The target is the damage-inducible protein DinB from Burkholderiales.

Target sequence: MTAASPFSSLFKYQAWANDAFLQALDTLHASDERHTAIRIMNHCHVVNLMFKGHLSGVPHGFSANNTLDTPTPQDLRTAMASVDSWYLNYAATVTATELAEPITFVFSDGDSGCMTREEMLLHVATHGTYHRGEVGRVLKQIKVAPPWDTFAVHLHQADPSRRLRA

Starting minibinder: SDLSDEEQAEILEKAYGELYEKIQKAHEKFYDAVFDIVQNAPPEKYDELFAEAAEKLVKERDKIYAENDKATADVTNPELIEKYMMR

Folding the sequences together gives this model.
């Protein structure tokens, strides 16, 4: 049985949203607001990689929660899509027993932490949701409509059979 | 006309404290709805109901950010603004 879990829905939304926001940023002329938005999205990417490392038992290699370099929106879009695909597959395959498993890890500032796999997935989803809210705010400040209003349209484009279920 | 960096930081700390609290509550409502959908709705409805919950979250955040825009209207120091946005 492959019924959707909450995490499957959350990471499906995240994958769509990250892609949509980075496409929107790629279309903009250079500005301080565009730069700030890219920096925020890159911070999300770094945190997603950190928690992928924790969930995988593999060192992530970061010493800070962002990078000194700022990638292009197109490069970041490609990089985040790869990581979002990893989270989608993880959410589809992780078991309830695994979700309850506590993982010890070290934060980027050196402090120790302990979270269950479920708490890590929820943290990644909520962290991304929070910061995309900030990017949406920045886009509105420069009179660019954030892409959120298109998610329902996206679901029906990706699976047209939804129109037939009425 | 010219707020000191300290005065601007005080405005930001208060405004972002309120923003963070309201955003946390909006996110709690959203995630409660997502988990309720999984517990109570038929699986073929999950994506539709999730999209409705996400739309409600976006509308709630728009209002919260509009309030924050008003509260921080006099803050002009970009380094301070960025510090609070990257929290």
């Amino acid at each position: 049985m492959t019924a959707a879990s909450p995490f499957s829905s959350l990471f499906k939304y995240q994958a769509w949203a990250n892609d949509a926001f980075l496409q929107a940023l790629d279309t903009l002329h250079a500005s301080d607001e565009r730069h700030t938005a890219i920096r925020i999205m890159n911070h999300c990417h770094v945190v997603n990689l950190m928690f992928k490392g924790h969930l995988s038992g593999v060192p992530h290699g970061f010493s800070a929660n962002n990078t000194l370099d700022t990638p292009t929106p197109q490069d970041l879009r490609t990089a985040m899509a790869s990581v979002d695909s990893w989270y989608l597959n993880y959410a589809a395959t992780v078991t309830a027993t695994e979700l309850a498993e506590p993982i010890t890890f070290v934060f980027s500032d050196g402090d120790s932490g302990c979270m269950t796999r479920e708490e890590m997935l929820l943290h990644v989803a909520t962290h991304g949701t929070y910061h995309r809210g900030e990017v949406g705010r920045v886009l509105k400040q420069i009179k660019v409509a954030p892409p959120w209003d298109t998610f329902a349209v996206h679901l029906h484009q990706a699976d047209p059979s939804r129109r037939l279920r009425a | 006309s010219d707020l000191s960096d300290e005065e601007q930081a005080e405005i930001l700390e208060k405004a972002y404290g309120e923003l963070y609290e309201k955003i946390q509550k909006a996110h709690e409502k959203f995630y409660d709805a997502v988990f309720d959908i999984v517990q109570n709705a038929p699986p073929e409805k999950y994506d539709e109901l999730f999209a409705e919950a996400a739309e409600k979250l976006v509308k709630e955040r728009d209002k919260i950010y509009a309030e924050n825009d008003k509260a921080t209207a006099d803050v002009t120091n970009p380094e301070l603004i960025e510090k609070y946005m990257m929290r």

Structures and outcomes are computed rather than measured, reflecting how a prediction model judges each variant's interface.

## Variant 1: T72W/Y84Q

In the starting binder, the first baseline, loop residue Thr72 grazes target Arg137, and Tyr84 in helix 3 has no stable contact. The variant ranks far lower. It cannot be placed reliably on the target, so neither replacement can be singled out.

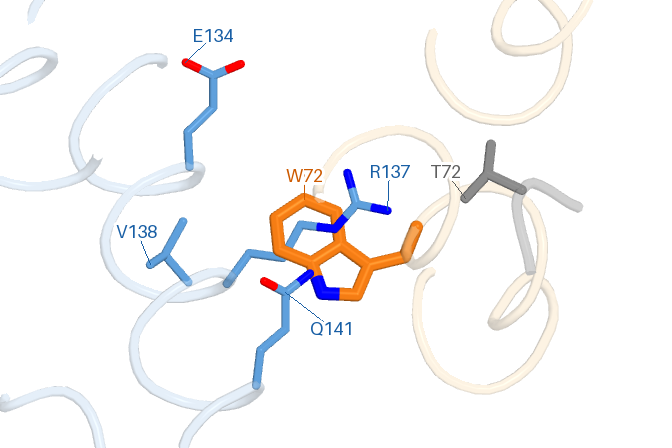
T72W laid onto the baseline pose near Glu134, Arg137 and Gln141, with the old side chain gray, the new one orange and target residues blue. In every panel, a dashed line is a polar contact in that particular model; the text goes by what most predictions agree on, which may be fewer bonds.

## Variant 2: D69N/R87I

Binder Asp69 in helix 2 forms a salt bridge with target Arg137, while the terminal Arg87 brushes target Tyr130 and His131. The predicted effect is strongly negative. No dependable pose emerges. Neutralizing the aspartate is a plausible cause, although R87I may contribute.

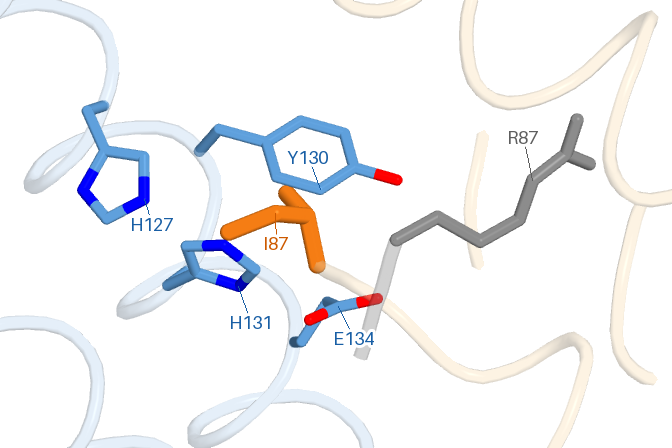
R87I overlaid on the baseline pose beside target Tyr130 and His131.

## Variant 3: I23R/N68A

Binder Ile23 in helix 1 rests on target Tyr130, and Asn68 in helix 2 hydrogen-bonds to target Arg137. The ranking is essentially unchanged, and the baseline stays. The arginine still meets Tyr130, probably through its aliphatic stem, while the alanine loses Arg137. New packing by binder Leu57 and Arg61 may compensate.

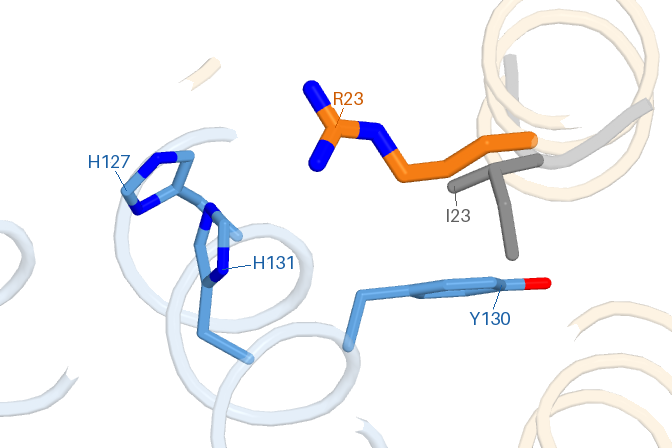
I23R beside target Tyr130, with the old binder laid onto the new pose.

## Variant 4: V38I/R87Y

Binder Val38 in helix 1 sits against target Pro6, and binder Arg87 lightly touches target Tyr130 and His131. This pair ranks lower. Its placement is uncertain, so contacts cannot explain the decline.

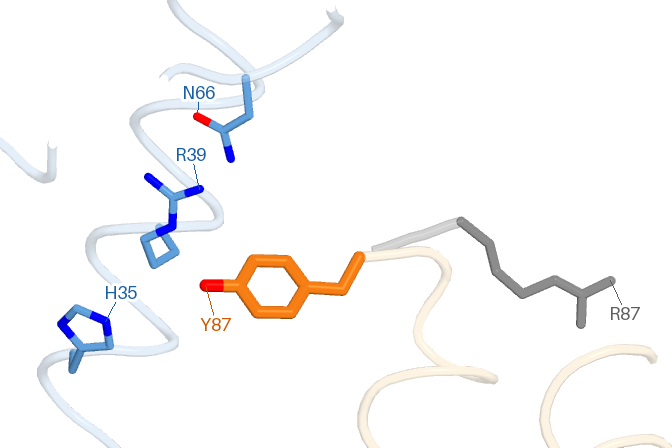
R87Y overlaid on the baseline pose near target His35, Arg39 and Asn66.

## Variant 5: R61S/N68H

In binder helix 2, Arg61 hydrogen-bonds to the backbone of target Thr129 and lies against target Trp148, while Asn68 bonds to target Arg137. The predicted effect is neutral, and neither replacement is kept. The pose shifts, both positions lose steady contact, and binder Asp47 loses its salt bridge to target Arg162. Neither original side chain appears indispensable.

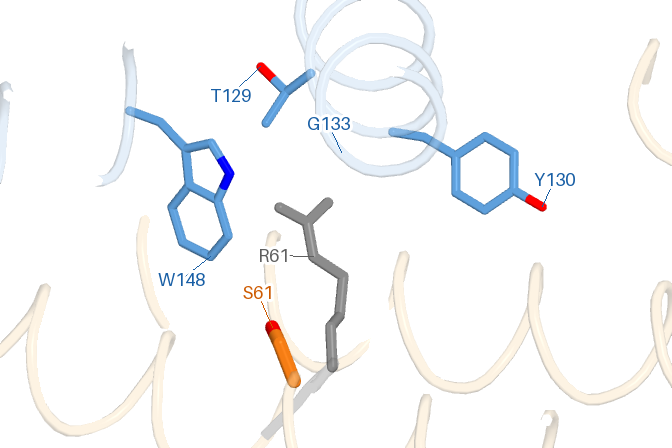
R61S near target Thr129 and Trp148.

## Variant 6: R61K/Y65F

Binder Arg61 contacts target Thr129 and Trp148. One turn along, Tyr65 packs against target Gly133 and Arg137 and hydrogen-bonds to the backbone of target Glu134. The variant ranks far lower and has no reliable pose. Both backbone bonds also vanish in variant 5 without penalty, so their loss alone is an unlikely explanation.

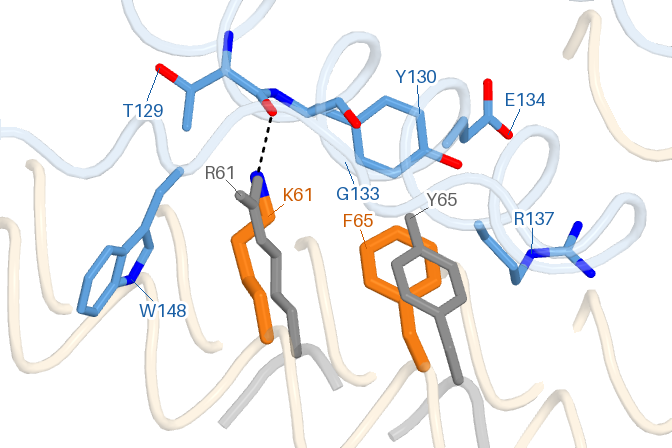
R61K/Y65F among target Thr129, Glu134, Arg137 and Trp148.

## Variant 7: H27F/V58N

Binder His27 in helix 1 lies against target Thr129 and Tyr130, and Val58 in helix 2 against target Trp148. The variant ranks about level with the baseline and is not adopted. The phenylalanine keeps both contacts, the asparagine only skims target Thr150, and binder Arg61 loses its bond to Thr129. Position 27 seems to accept a nonpolar ring.

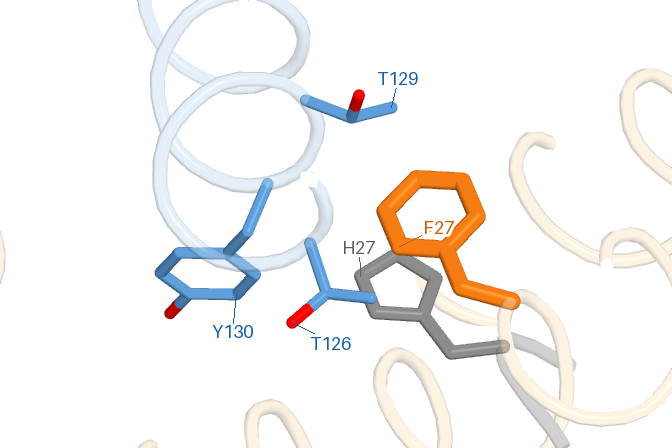
H27F beside target Thr126, Thr129 and Tyr130.

## Variant 8: Y16E/R61D

Binder Tyr16 in helix 1 hydrogen-bonds to target Arg137, and binder Arg61 engages target Thr129 and Trp148. A large negative effect is predicted, with no trustworthy pose. Extra negative charge on an already acidic binder may be unfavorable, but no contacts are available to support this.

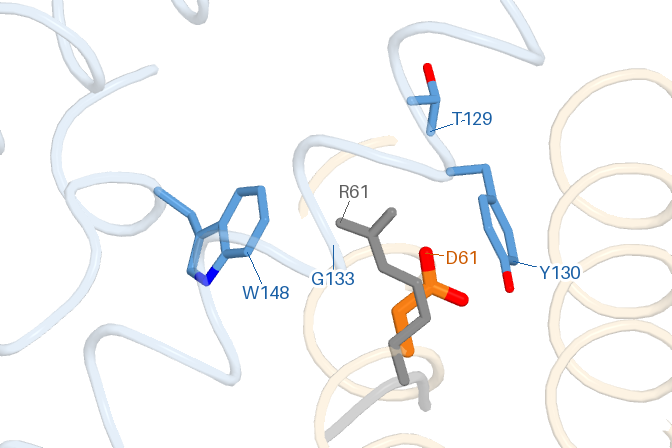
R61D overlaid on the baseline pose near target Thr129 and Trp148.

## Variant 9: R61M/N68F

Binder Arg61 and Asn68 hydrogen-bond to target Thr129 and Arg137, respectively. With both replaced, the design ranks far lower and cannot be positioned with confidence. Since serine and histidine are tolerated here, the hydrophobicity or shape of the new side chains may be responsible.

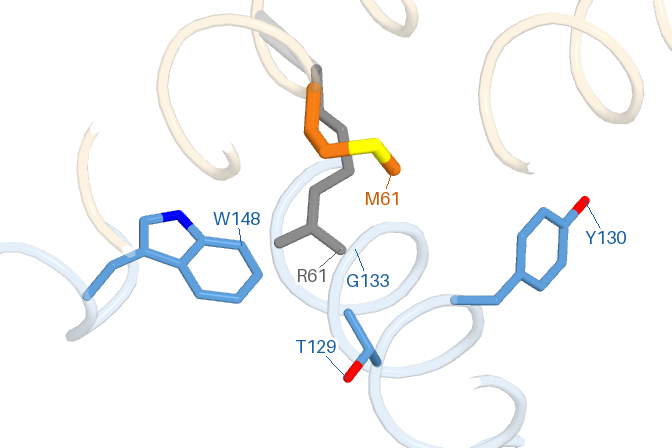
R61M overlaid on the baseline pose near target Thr129, Gly133 and Trp148.

## Variant 10: H27F/P78F

Binder His27 touches target Thr129 and Tyr130, whereas Pro78 in helix 3 has no steady partner. The variant ranks higher and becomes the baseline. Binder Phe27 now packs against target Thr126 and Tyr130, binder Phe78 grazes target Glu33 and Thr36, and binder Glu82 gains contact with Thr36. Phenylalanine plausibly suits the threonine methyl and tyrosine ring, and replacing proline may help helix 3 settle. The neutral result for H27F/V58N hints at a role for P78F, but neither replacement is tested alone.

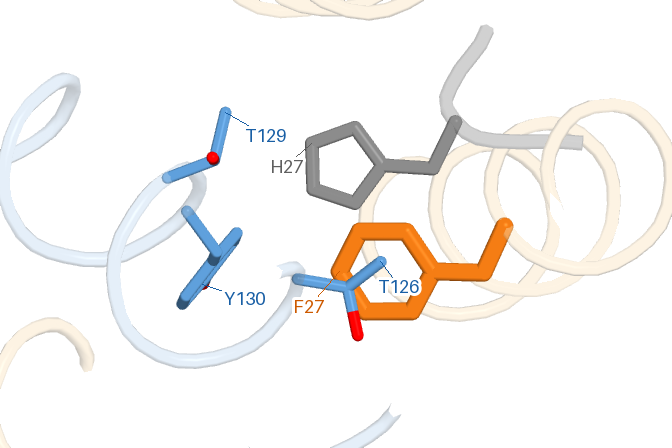
H27F among target Thr126, Thr129 and Tyr130.

## Variant 11: Y31L/E82L

Binder Tyr31 in helix 1 covers target Leu122 and Thr126, hydrogen-bonding to the latter, and Glu82 in helix 3 bonds to target Thr36. The predicted effect is sharply negative. The leucines retain packing against Leu122 and Thr36, but both hydrogen bonds and the Thr126 contact disappear, and binder Phe50 leaves target Leu10. Reduced coverage and lost polar bonds may both matter.

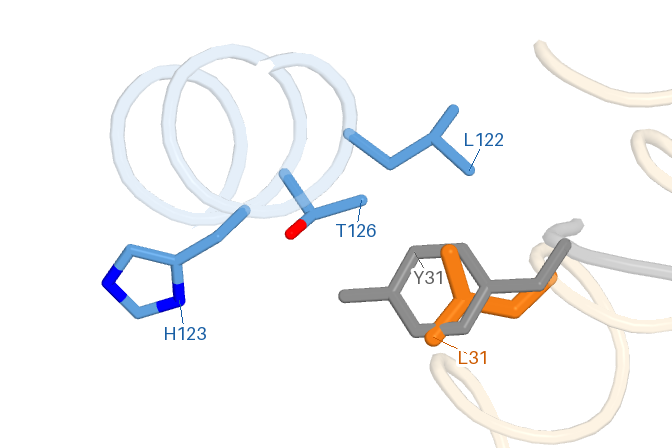
Y31L near target Leu122, His123 and Thr126.

## Variant 12: V58N/R61M

In this baseline, binder Val58 only brushes target Thr129 and Asp149. Binder Arg61 bonds to the Thr129 backbone, touches target Gly133 and forms a salt bridge with Asp149. The variant ranks lower. The asparagine reaches target Trp148 and the methionine lies on Thr129, while binder Phe30 and Val34 lose packing. Giving up these contacts and the arginine's polar bonds probably outweighs the gains.

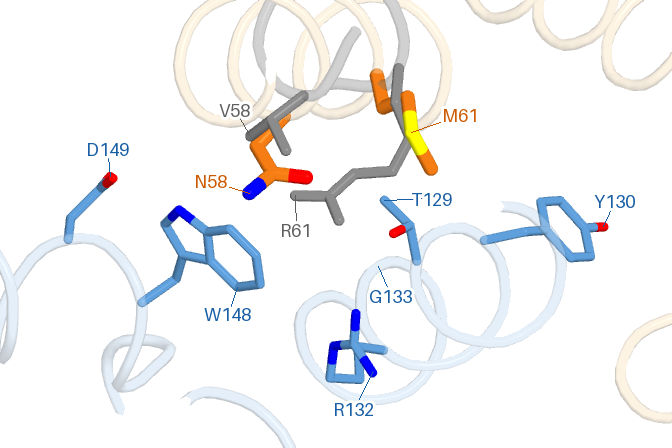
V58N/R61M near target Thr129, Trp148 and Asp149.

## Variant 13: E48D/M85N

Binder Glu48 in helix 2 has no lasting contact, and Met85 in the tail rests on target Glu134 and Val138. This combination ranks far lower. The aspartate gains a salt bridge with target Arg162, but the asparagine keeps only Glu134. Losing nonpolar contact with Val138 may cost more than the new bridge returns.

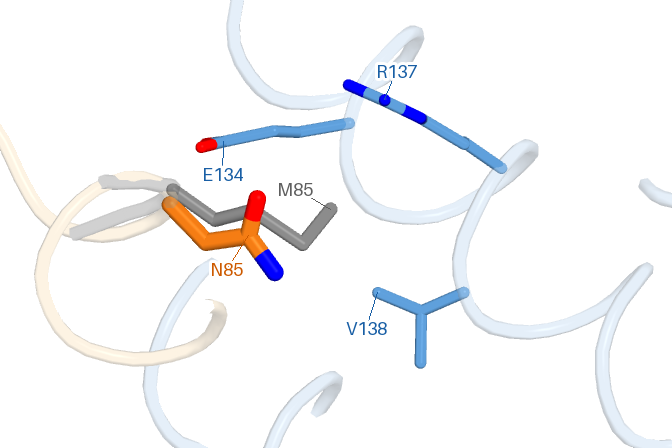
M85N beside target Glu134, Arg137 and Val138.

## Variant 14: Y31F/V34I

Binder Tyr31 and Val34, both in helix 1, meet target Leu122, and the tyrosine also packs against and bonds to target Thr126. The predicted effect is negative. The packing partners persist, but phenylalanine lacks the hydroxyl for the hydrogen bond. Either that loss or the bulkier isoleucine could account for the drop.

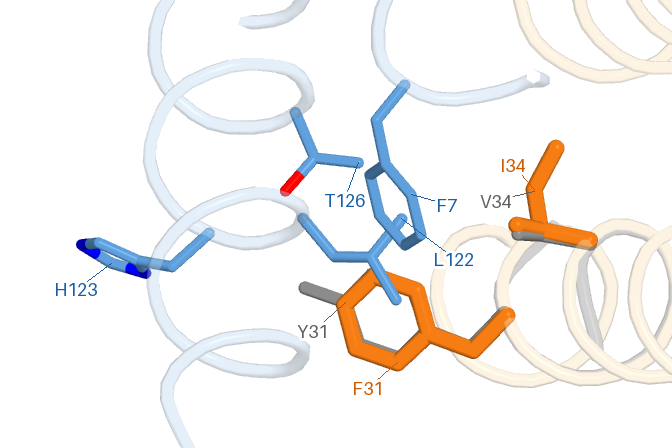
Y31F/V34I near target Phe7, Leu122 and Thr126.

## Variant 15: L57F/A73P

Binder Leu57 in helix 2 contacts target Thr129, while Ala73 in the following loop has no stable partner. The variant ranks far higher, and both replacements join the baseline. The phenylalanine stays on Thr129 and the proline makes no steady contact, but the pose shifts. Binder Phe30 gains Thr129, and binder Val34 gains target Leu10 and Thr126. Binder Tyr16 and Tyr31 lose their hydrogen bonds to target Arg137 and Thr126, and binder Leu19 leaves target Tyr130. A larger ring, a stiffer loop or both may favor this repacking of helix 1.

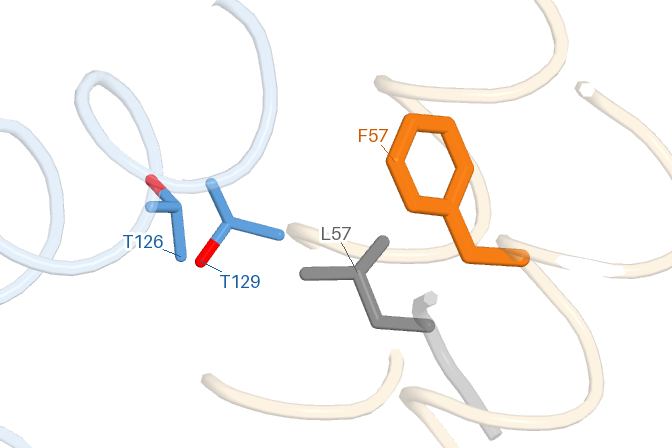
L57F beside target Thr126 and Thr129.

## Variant 16: Q24I/Y65W

Binder Gln24 in helix 1 hydrogen-bonds to target Tyr130, and binder Tyr65 leans on target Arg137. The ranking hardly moves, so the baseline is retained. The isoleucine packs against Tyr130, and the tryptophan spans target Gly133 and Arg137. Contacts elsewhere are both gained and lost, perhaps cancelling out.

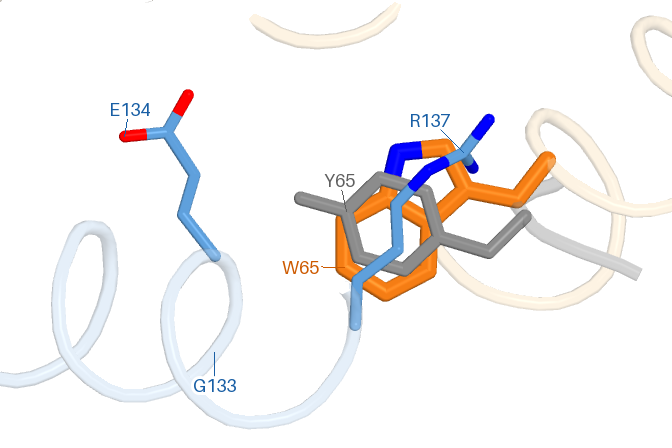
Y65W near target Gly133, Glu134 and Arg137.

## Variant 17: F27L/M85S

Binder Phe27 covers target Thr126 and Tyr130, and binder Met85 now nestles against target Ile40, His43 and His131. The variant ranks lower. The leucine keeps both partners, while the serine trades packing for hydrogen bonds to target Glu134 and, through its backbone, His131. Binder Met86 gains packing but loses its backbone bond to His43. As in variant 13, a small polar residue may substitute poorly for methionine, though F27L could share the cost.

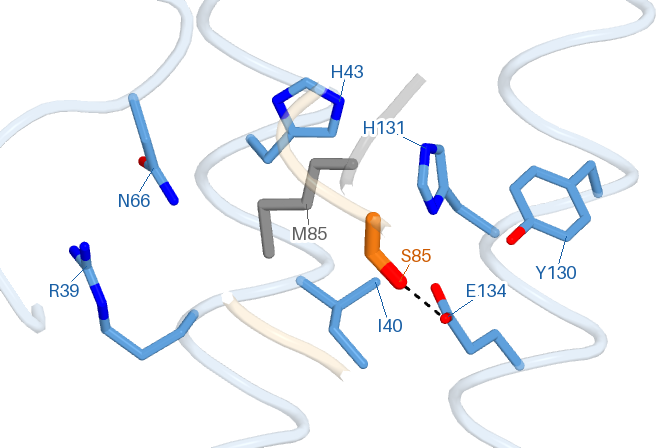
M85S among target Ile40, His43, His131 and Glu134.

## Variant 18: F30L/Y46W

Binder Phe30 in helix 1 spans target Thr126 and Thr129, and Tyr46 in helix 2 meets target Ser5 and Pro6. A negative effect is predicted. The tryptophan adds target Ala4, but the leucine holds only Thr129, and binder Tyr31, Ile81 and Met85 also lose packing. A gain at the edge seemingly fails to offset looser contact elsewhere.

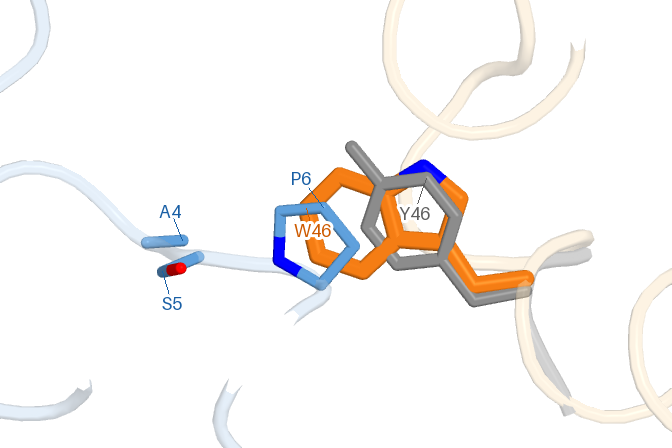
Y46W beside target Ala4, Ser5 and Pro6.

## Final design

The best design is variant 15, which carries H27F/L57F/A73P/P78F. It ranks far higher than the start, and its interface is predicted with confidence.

Final sequence: SDLSDEEQAEILEKAYGELYEKIQKAFEKFYDAVFDIVQNAPPEKYDELFAEAAEKFVKERDKIYAENDKATPDVTNFELIEKYMMR

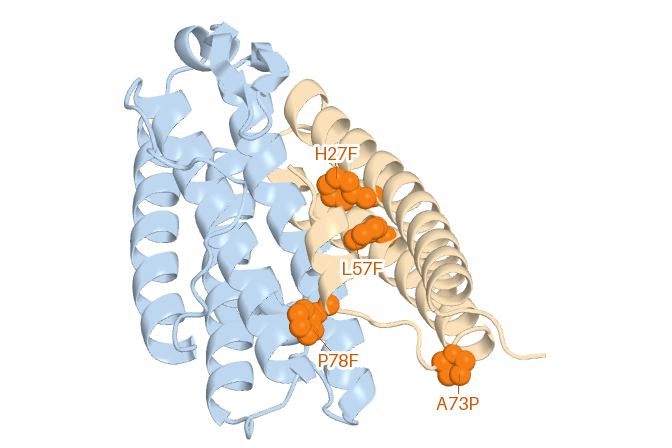
The final complex, with the target pale blue, the binder pale orange and the H27F/L57F/A73P/P78F side chains as orange spheres.

## What the predictions favor

Because replacements come in pairs, preferences at single positions are inferences. The predictions favor a broad, ring-rich binder face, with Phe27, Phe30, Tyr31, Val34 and Phe57 covering target Leu122, Thr126, Thr129 and Tyr130. Binder Val38, Tyr46 and Phe50 extend this packing around target Pro6. Binder Pro73 and Phe78 accompany gains and may help position helix 3, beyond which a long nonpolar side chain appears preferred at 85.

Complementary charges surround the modelled packing: binder Asp47, Asp69 and Glu82 pair with target Arg162, Arg137 and Arg39, respectively, and binder Arg87 with target Asp109 and Asp111. Binder positions 23 and 24 appear more permissive, while results at 61, 65 and 68 vary with the combination.

The predictions argue against exchanging the binder's rings at 27, 30 or 31 for leucine, placing small polar residues at 85, or removing the charges at 69, 82 and 87. An added hydrogen bond or salt bridge does not reliably make up for lost packing.